The target is a gamma-butyrobetaine hydroxylase-like N-terminal domain-containing protein from Chloroflexota.

Target sequence: MEQVILPDAINLEDDAVAILWEDAHRSPFPHRYLRLACPCANCVDEMSGKRTLDPDTVPREVKALDQMAVGKYGVQFLWSDAHYTGIYTYKVLRAACPCIICGEARASAKNSNGGSGSESGGG

Starting minibinder: SPYMRMFERMLEIIKLYSPSIAEPFAGWMAGNLEHYLRQNPNASFREAKRVMEKLLRKIIKALN

Backbone model:
Amino acid sequence: MEQVILPDAINLEDDAVAILWEDAHRSPFPHRYLRLACPCANCVDEMSGKRTLDPDTVPREVKALDQMAVGKYGVQFLWSDAHYTGIYTYKVLRAACPCIICGEARASAKNSNGGSGSESGGG
Amino acid sequence: SPYMRMFERMLEIIKLYSPSIAEPFAGWMAGNLEHYLRQNPNASFREAKRVMEKLLRKIIKALN
């Protein structure tokens, strides 16, 4: 069974949706970043998984006005551009943490997998 | 019902700040009230109204 790190707090700050996780990690999601990542059927084609949301339709100043827990697994936001249909799972939110440490960890994992071809040939 | 009159008034208020948010706001507030009453089955209308008014003020502040 897959372990999911849960939020202790989700705070709607002026410049970010800030999640404090139960392991004390903090994820400062910029509002527009998170809005553009909306997983709902109007923003992502369910069959292909391709993002269908046109980013030019989302205001630069978009912000989360409120948030509401969905079950024990996710959170829904009311967006200032009147969008509200996305349910963001905690698993997806934690994996998408935009902080420098998490970004570097994702970049390292990708380089190890993607760049190994030339080294495999040598070894 | 007093809840319906409460929602109608709150909807008129939010339209002054953002007409486009009005429809999702109505659904959002209804969902929050339902959740509050489920967690607080003995809450009076006045207690529930206070919670909903606090939420309305939070959303208005975020719109500005």

All structures and outcomes here come from computer predictions of the interface, not from measurements.

The first trial changes the binder's isoleucine 59, which rests against the target's Leu65 and Asp66, to lysine. The modelled interface deteriorates. No reliable pose emerges, but burying a charge beside a leucine is probably costly.

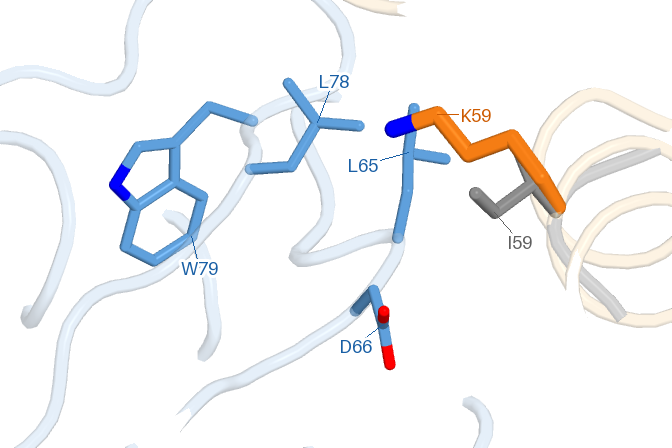
Isoleucine 59 to lysine, laid onto the parent's pose, with the old side chain gray, the new one orange and target residues Leu65, Asp66, Leu78 and Trp79 blue. These views use one predicted model apiece and draw its polar contacts as dashes; the text goes by what most predictions agree on, which may be fewer bonds.

Next come tryptophan 28 to asparagine and alanine 62 to aspartate. The tryptophan hydrogen-bonds to target Asp66 and lies across two strands, Asp66 to Met68 and Gln76 to Leu78. The alanine touches target Leu65 and makes a backbone hydrogen bond to target Lys63. With both replaced, the modelled interface deteriorates, and the binder cannot be placed with confidence. Losing the broad ring or adding an acid could each be responsible.

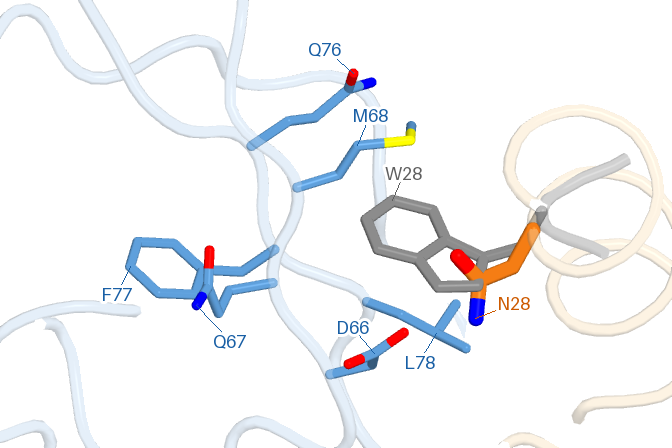
Tryptophan 28 to asparagine, laid onto the parent's pose, near target Asp66, Met68 and Leu78.

The same contacts are at stake with tryptophan 28 to threonine and alanine 62 to glutamate. Again the modelled interface deteriorates and the pose is uncertain. Threonine seems too small to span the strands, though the glutamate may share the blame.

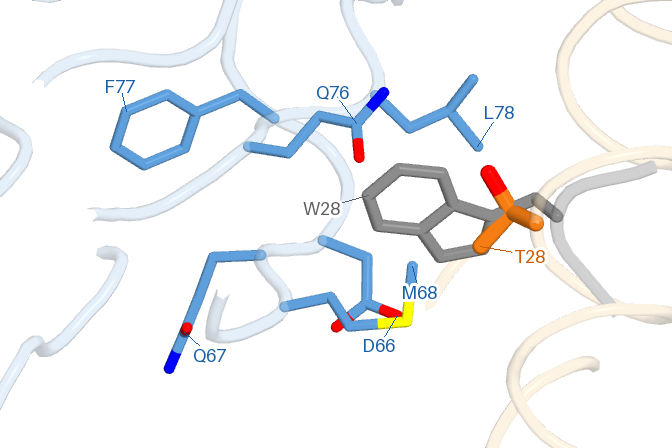
Tryptophan 28 to threonine, overlaid on the parent's pose, near target Asp66, Met68 and Leu78.

The fourth trial takes leucine 55, which only grazes target Asp66, to lysine. The modelled interface improves greatly, making this the parent sequence. Lys55 lies against Asp66 and forms a salt bridge with it, while the binder's Lys58 loses its own. Position 55 may be the better place from which to meet that negative charge.

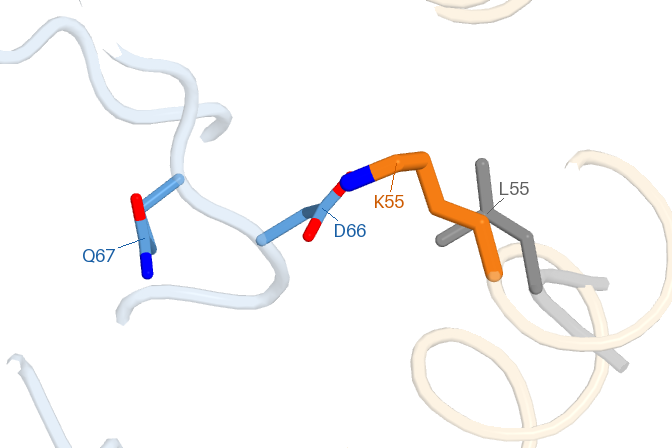
Leucine 55 to lysine, beside target Asp66 and Gln67.

Serine 20 to asparagine arrives with isoleucine 59 to phenylalanine. The serine brushes target Ala82, and the isoleucine sits against target Leu65 and Asp66. Here the modelled interface deteriorates sharply, leaving no trustworthy pose. The ring may be too bulky, but the two effects cannot be separated.

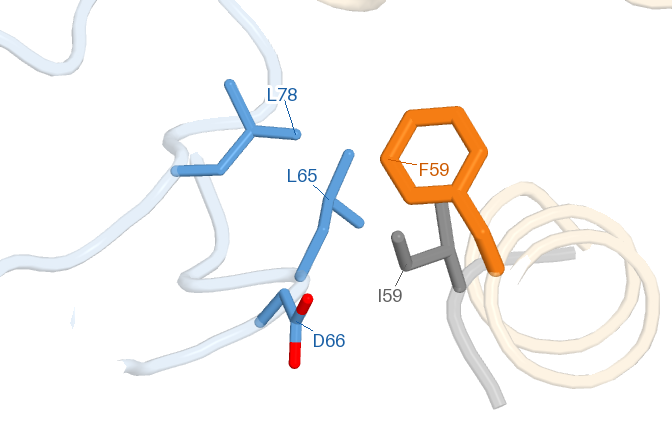
Isoleucine 59 to phenylalanine, with target Leu65, Asp66 and Leu78.

Isoleucine 21 to glutamine alters a residue in contact with target Ala82. The modelled interface deteriorates. Gln21 keeps that contact, but others shift: the binder's Phe25 gains target Leu78 and Ala82, and its His35 gains target Met68, while its Pro24 loses target Tyr84 and its Ile59 loses target Leu65 and Asp66. The losses apparently outweigh the gains.

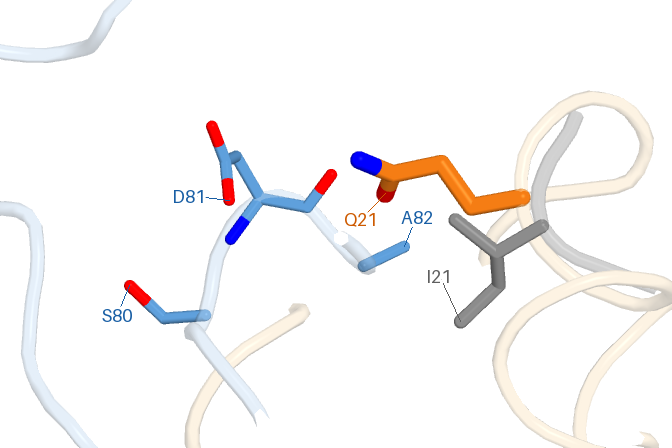
Isoleucine 21 to glutamine, with the old binder laid onto the new pose, by target Ser80, Asp81 and Ala82.

The seventh trial changes isoleucine 59, still against target Leu65 and Asp66, to leucine. The modelled interface deteriorates. Leu59 keeps Leu65 but trades Asp66 for target Leu78, and the binder's Ile21 also reaches Leu65. Since the two side chains are isomers, shape seems to matter as well as greasiness.

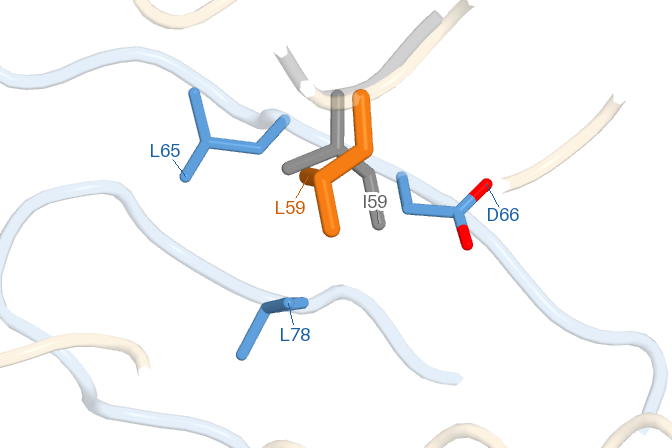
Isoleucine 59 to leucine, among target Leu65, Asp66 and Leu78.

Glycine 31 to methionine adds a side chain where the binder scarcely meets target Met68. The modelled interface improves, and the change joins the parent sequence. Met31 settles against target Met68 and Tyr84, probably covering nonpolar surface that glycine leaves open. Methionine also tends to favor a helix more than glycine does.

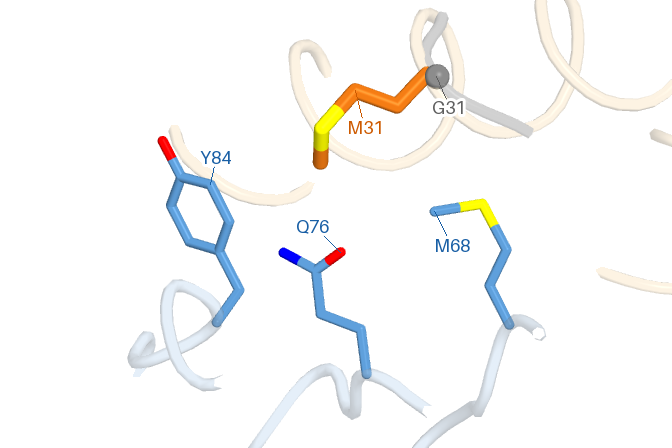
Glycine 31 to methionine, near target Met68, Gln76 and Tyr84.

The ninth trial combines isoleucine 21 to glutamine with asparagine 32 to arginine. In the current parent, the isoleucine touches target Ser80 and Ala82, and the asparagine touches target Met68. The modelled interface improves by a wide margin, and both changes enter the parent sequence.

Gln21 retains only Ala82. Arg32 keeps Met68 and adds a salt bridge to target Asp66 and a hydrogen bond to the backbone of target Gln67. The binder's Pro24, Phe25 and Ile59 gain and lose the same contacts as with glutamine alone, and its His35 now hydrogen-bonds to the backbone of target Ala69. Glutamine's earlier result makes arginine the likelier contributor, although arginine is not tested alone.

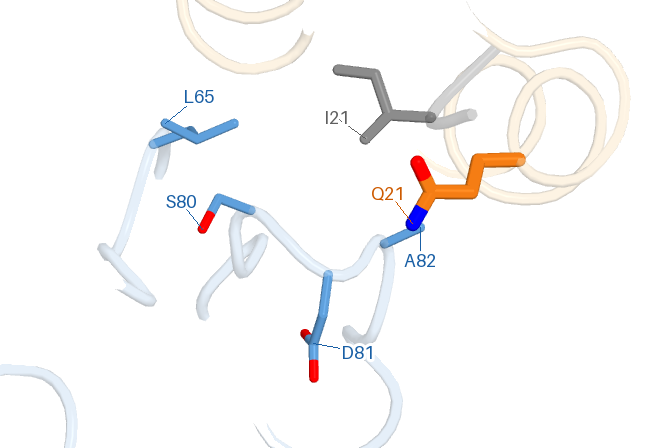
Isoleucine 21 to glutamine, with target Leu65, Ser80, Asp81 and Ala82.

Tryptophan 28 to tyrosine is then paired with isoleucine 59 to threonine. By now the tryptophan reaches target Tyr84 as well as both strands, and the isoleucine leans on target Leu78. The modelled interface deteriorates badly. On the target, Tyr28 keeps the Asp66 hydrogen bond, Leu78 and Tyr84, but loses Gln67, Met68, Gln76 and Phe77. Thr59 hardly reaches target Leu65 and Leu78, while the binder's Met31 picks up Gln76. Both smaller side chains probably leave gaps.

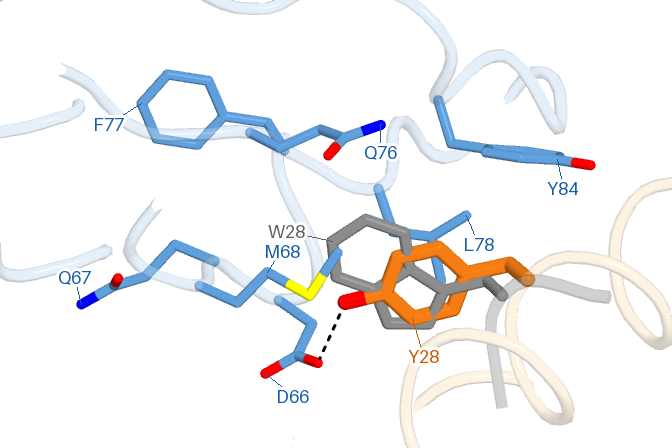
Tryptophan 28 to tyrosine, with target Asp66 to Met68, Gln76 to Leu78, and Tyr84.

Phenylalanine 25 to aspartate replaces a ring lying against target Leu78 and Ala82. A large deterioration of the modelled interface follows. Asp25 only skims Leu78, the binder's Lys55 loses its contact and salt bridge with target Asp66, and its Lys58 loses a hydrogen bond to the backbone of target Leu65. New contacts from the binder's Pro24, Ile59 and Leu63 do not compensate. A short, charged side chain probably suits this nonpolar patch poorly.

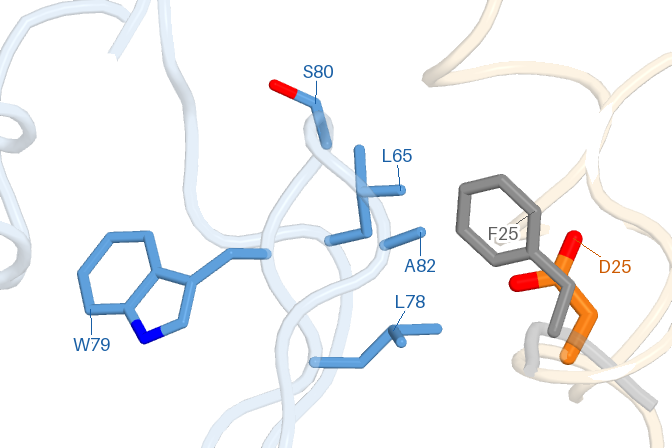
Phenylalanine 25 to aspartate, near target Leu65, Leu78 and Ala82.

In the twelfth trial, the change is proline 24 to valine, at a contact with target Ala82. The modelled interface deteriorates. Val24 keeps Ala82 and adds target Tyr84, but the binder's Lys58 loses its hydrogen bond to the backbone of target Leu65. Proline may help set how the binder sits, as the local contacts do not explain the result.

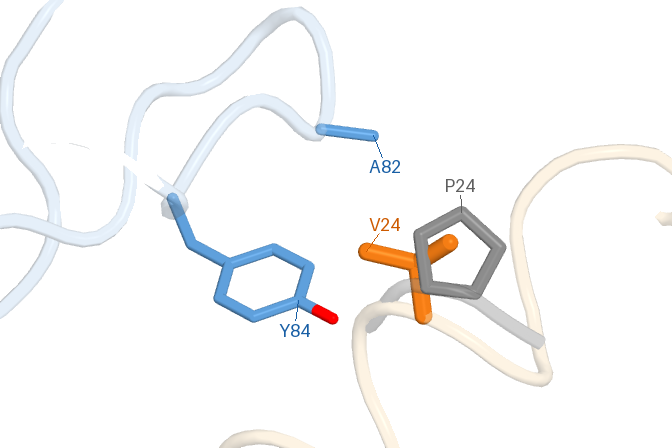
Proline 24 to valine, beside target Ala82 and Tyr84.

Arginine 32 to asparagine comes with histidine 35 to tryptophan. Both old residues touch target Met68; the arginine also bonds to target Asp66 and Gln67, and the histidine to target Ala69. With this pair, the modelled interface deteriorates. Trp35 preserves the histidine's contacts, whereas Asn32 makes only glancing ones. That points to the lost arginine, without ruling out a cost from tryptophan.

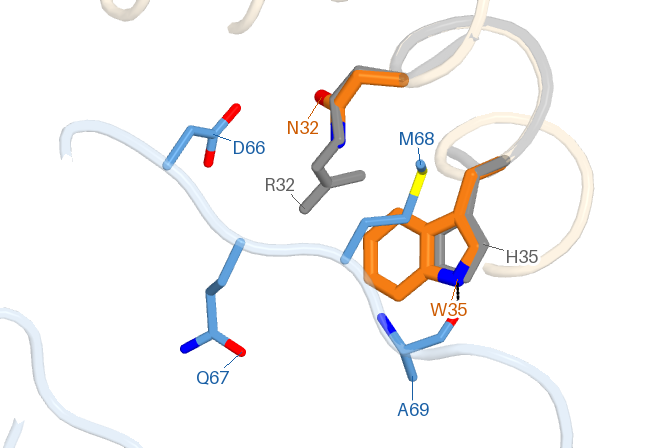
Arginine 32 to asparagine and histidine 35 to tryptophan, along target Asp66 to Ala69.

Another trial takes phenylalanine 25 to histidine and tryptophan 28 to isoleucine. The phenylalanine covers target Leu78 and Ala82, and the tryptophan covers both strands and target Tyr84. The modelled interface deteriorates steeply, with no dependable pose. A more polar ring at one position and no ring at the other plausibly leave too little nonpolar contact.

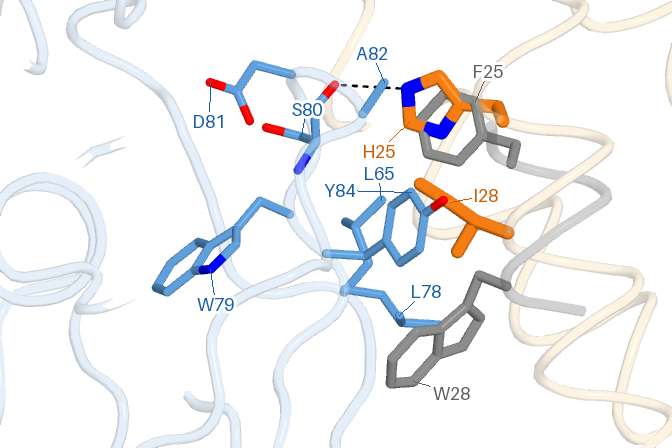
Tryptophan 28 to isoleucine and phenylalanine 25 to histidine, near target Leu78, Ala82 and Tyr84.

Tryptophan 28 to leucine changes that strand-spanning residue on its own. The modelled interface deteriorates greatly, and the binder's placement is uncertain. Hydrophobicity alone appears insufficient, since leucine has neither the ring's breadth nor its hydrogen-bond donor.

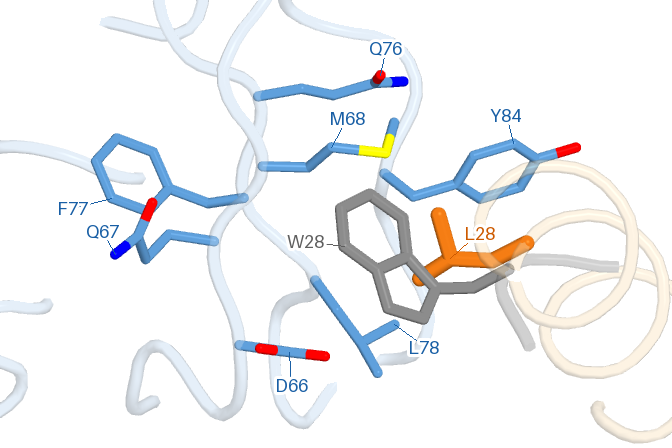
Tryptophan 28 to leucine, near target Asp66, Met68, Leu78 and Tyr84.

Isoleucine 59 to threonine, now as a single change, alters the contact with target Leu78. The modelled interface deteriorates. Thr59 touches target Leu65 instead. It branches like isoleucine, but is probably too small and polar to fill the same space.

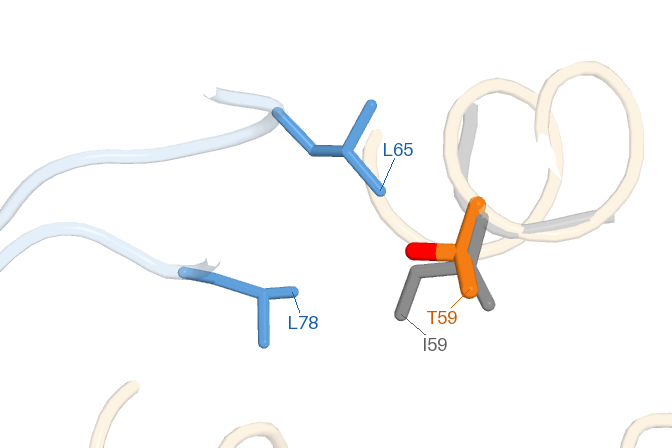
Isoleucine 59 to threonine, with target Leu65 and Leu78.

The best design overall comes from the ninth trial and carries leucine 55 to lysine, glycine 31 to methionine, isoleucine 21 to glutamine and asparagine 32 to arginine. Its modelled interface is confidently predicted and greatly improved over the start.

Final sequence: SPYMRMFERMLEIIKLYSPSQAEPFAGWMAMRLEHYLRQNPNASFREAKRVMEKKLRKIIKALN

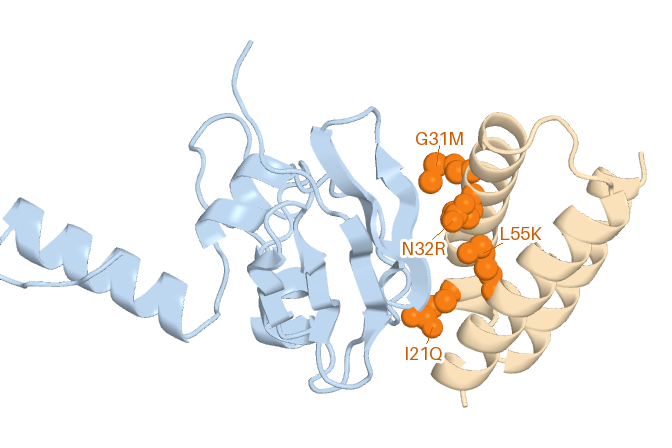
The whole final complex, with the target pale blue, the binder pale orange and side chains that differ from the start as orange spheres.

For this target, the predictions favor an aromatic center on the binder's second helix: Trp28 across the two strands, and Phe25 against target Leu78 and Ala82. Around it they favor nonpolar side chains of particular shapes, with Pro24 at target Ala82, Met31 at target Tyr84 and Ile59 at target Leu78. Long, positive side chains at positions 55 and probably 32 suit target Asp66, while the binder's Arg32, His35 and Lys58 hydrogen-bond to the target's backbone. The binder's Gln21 has no demonstrated benefit of its own.

The same predictions argue against shrinking the binder's Trp28, putting an acid at position 25, swapping Pro24 for valine, or replacing Ile59, even with something as similar as leucine.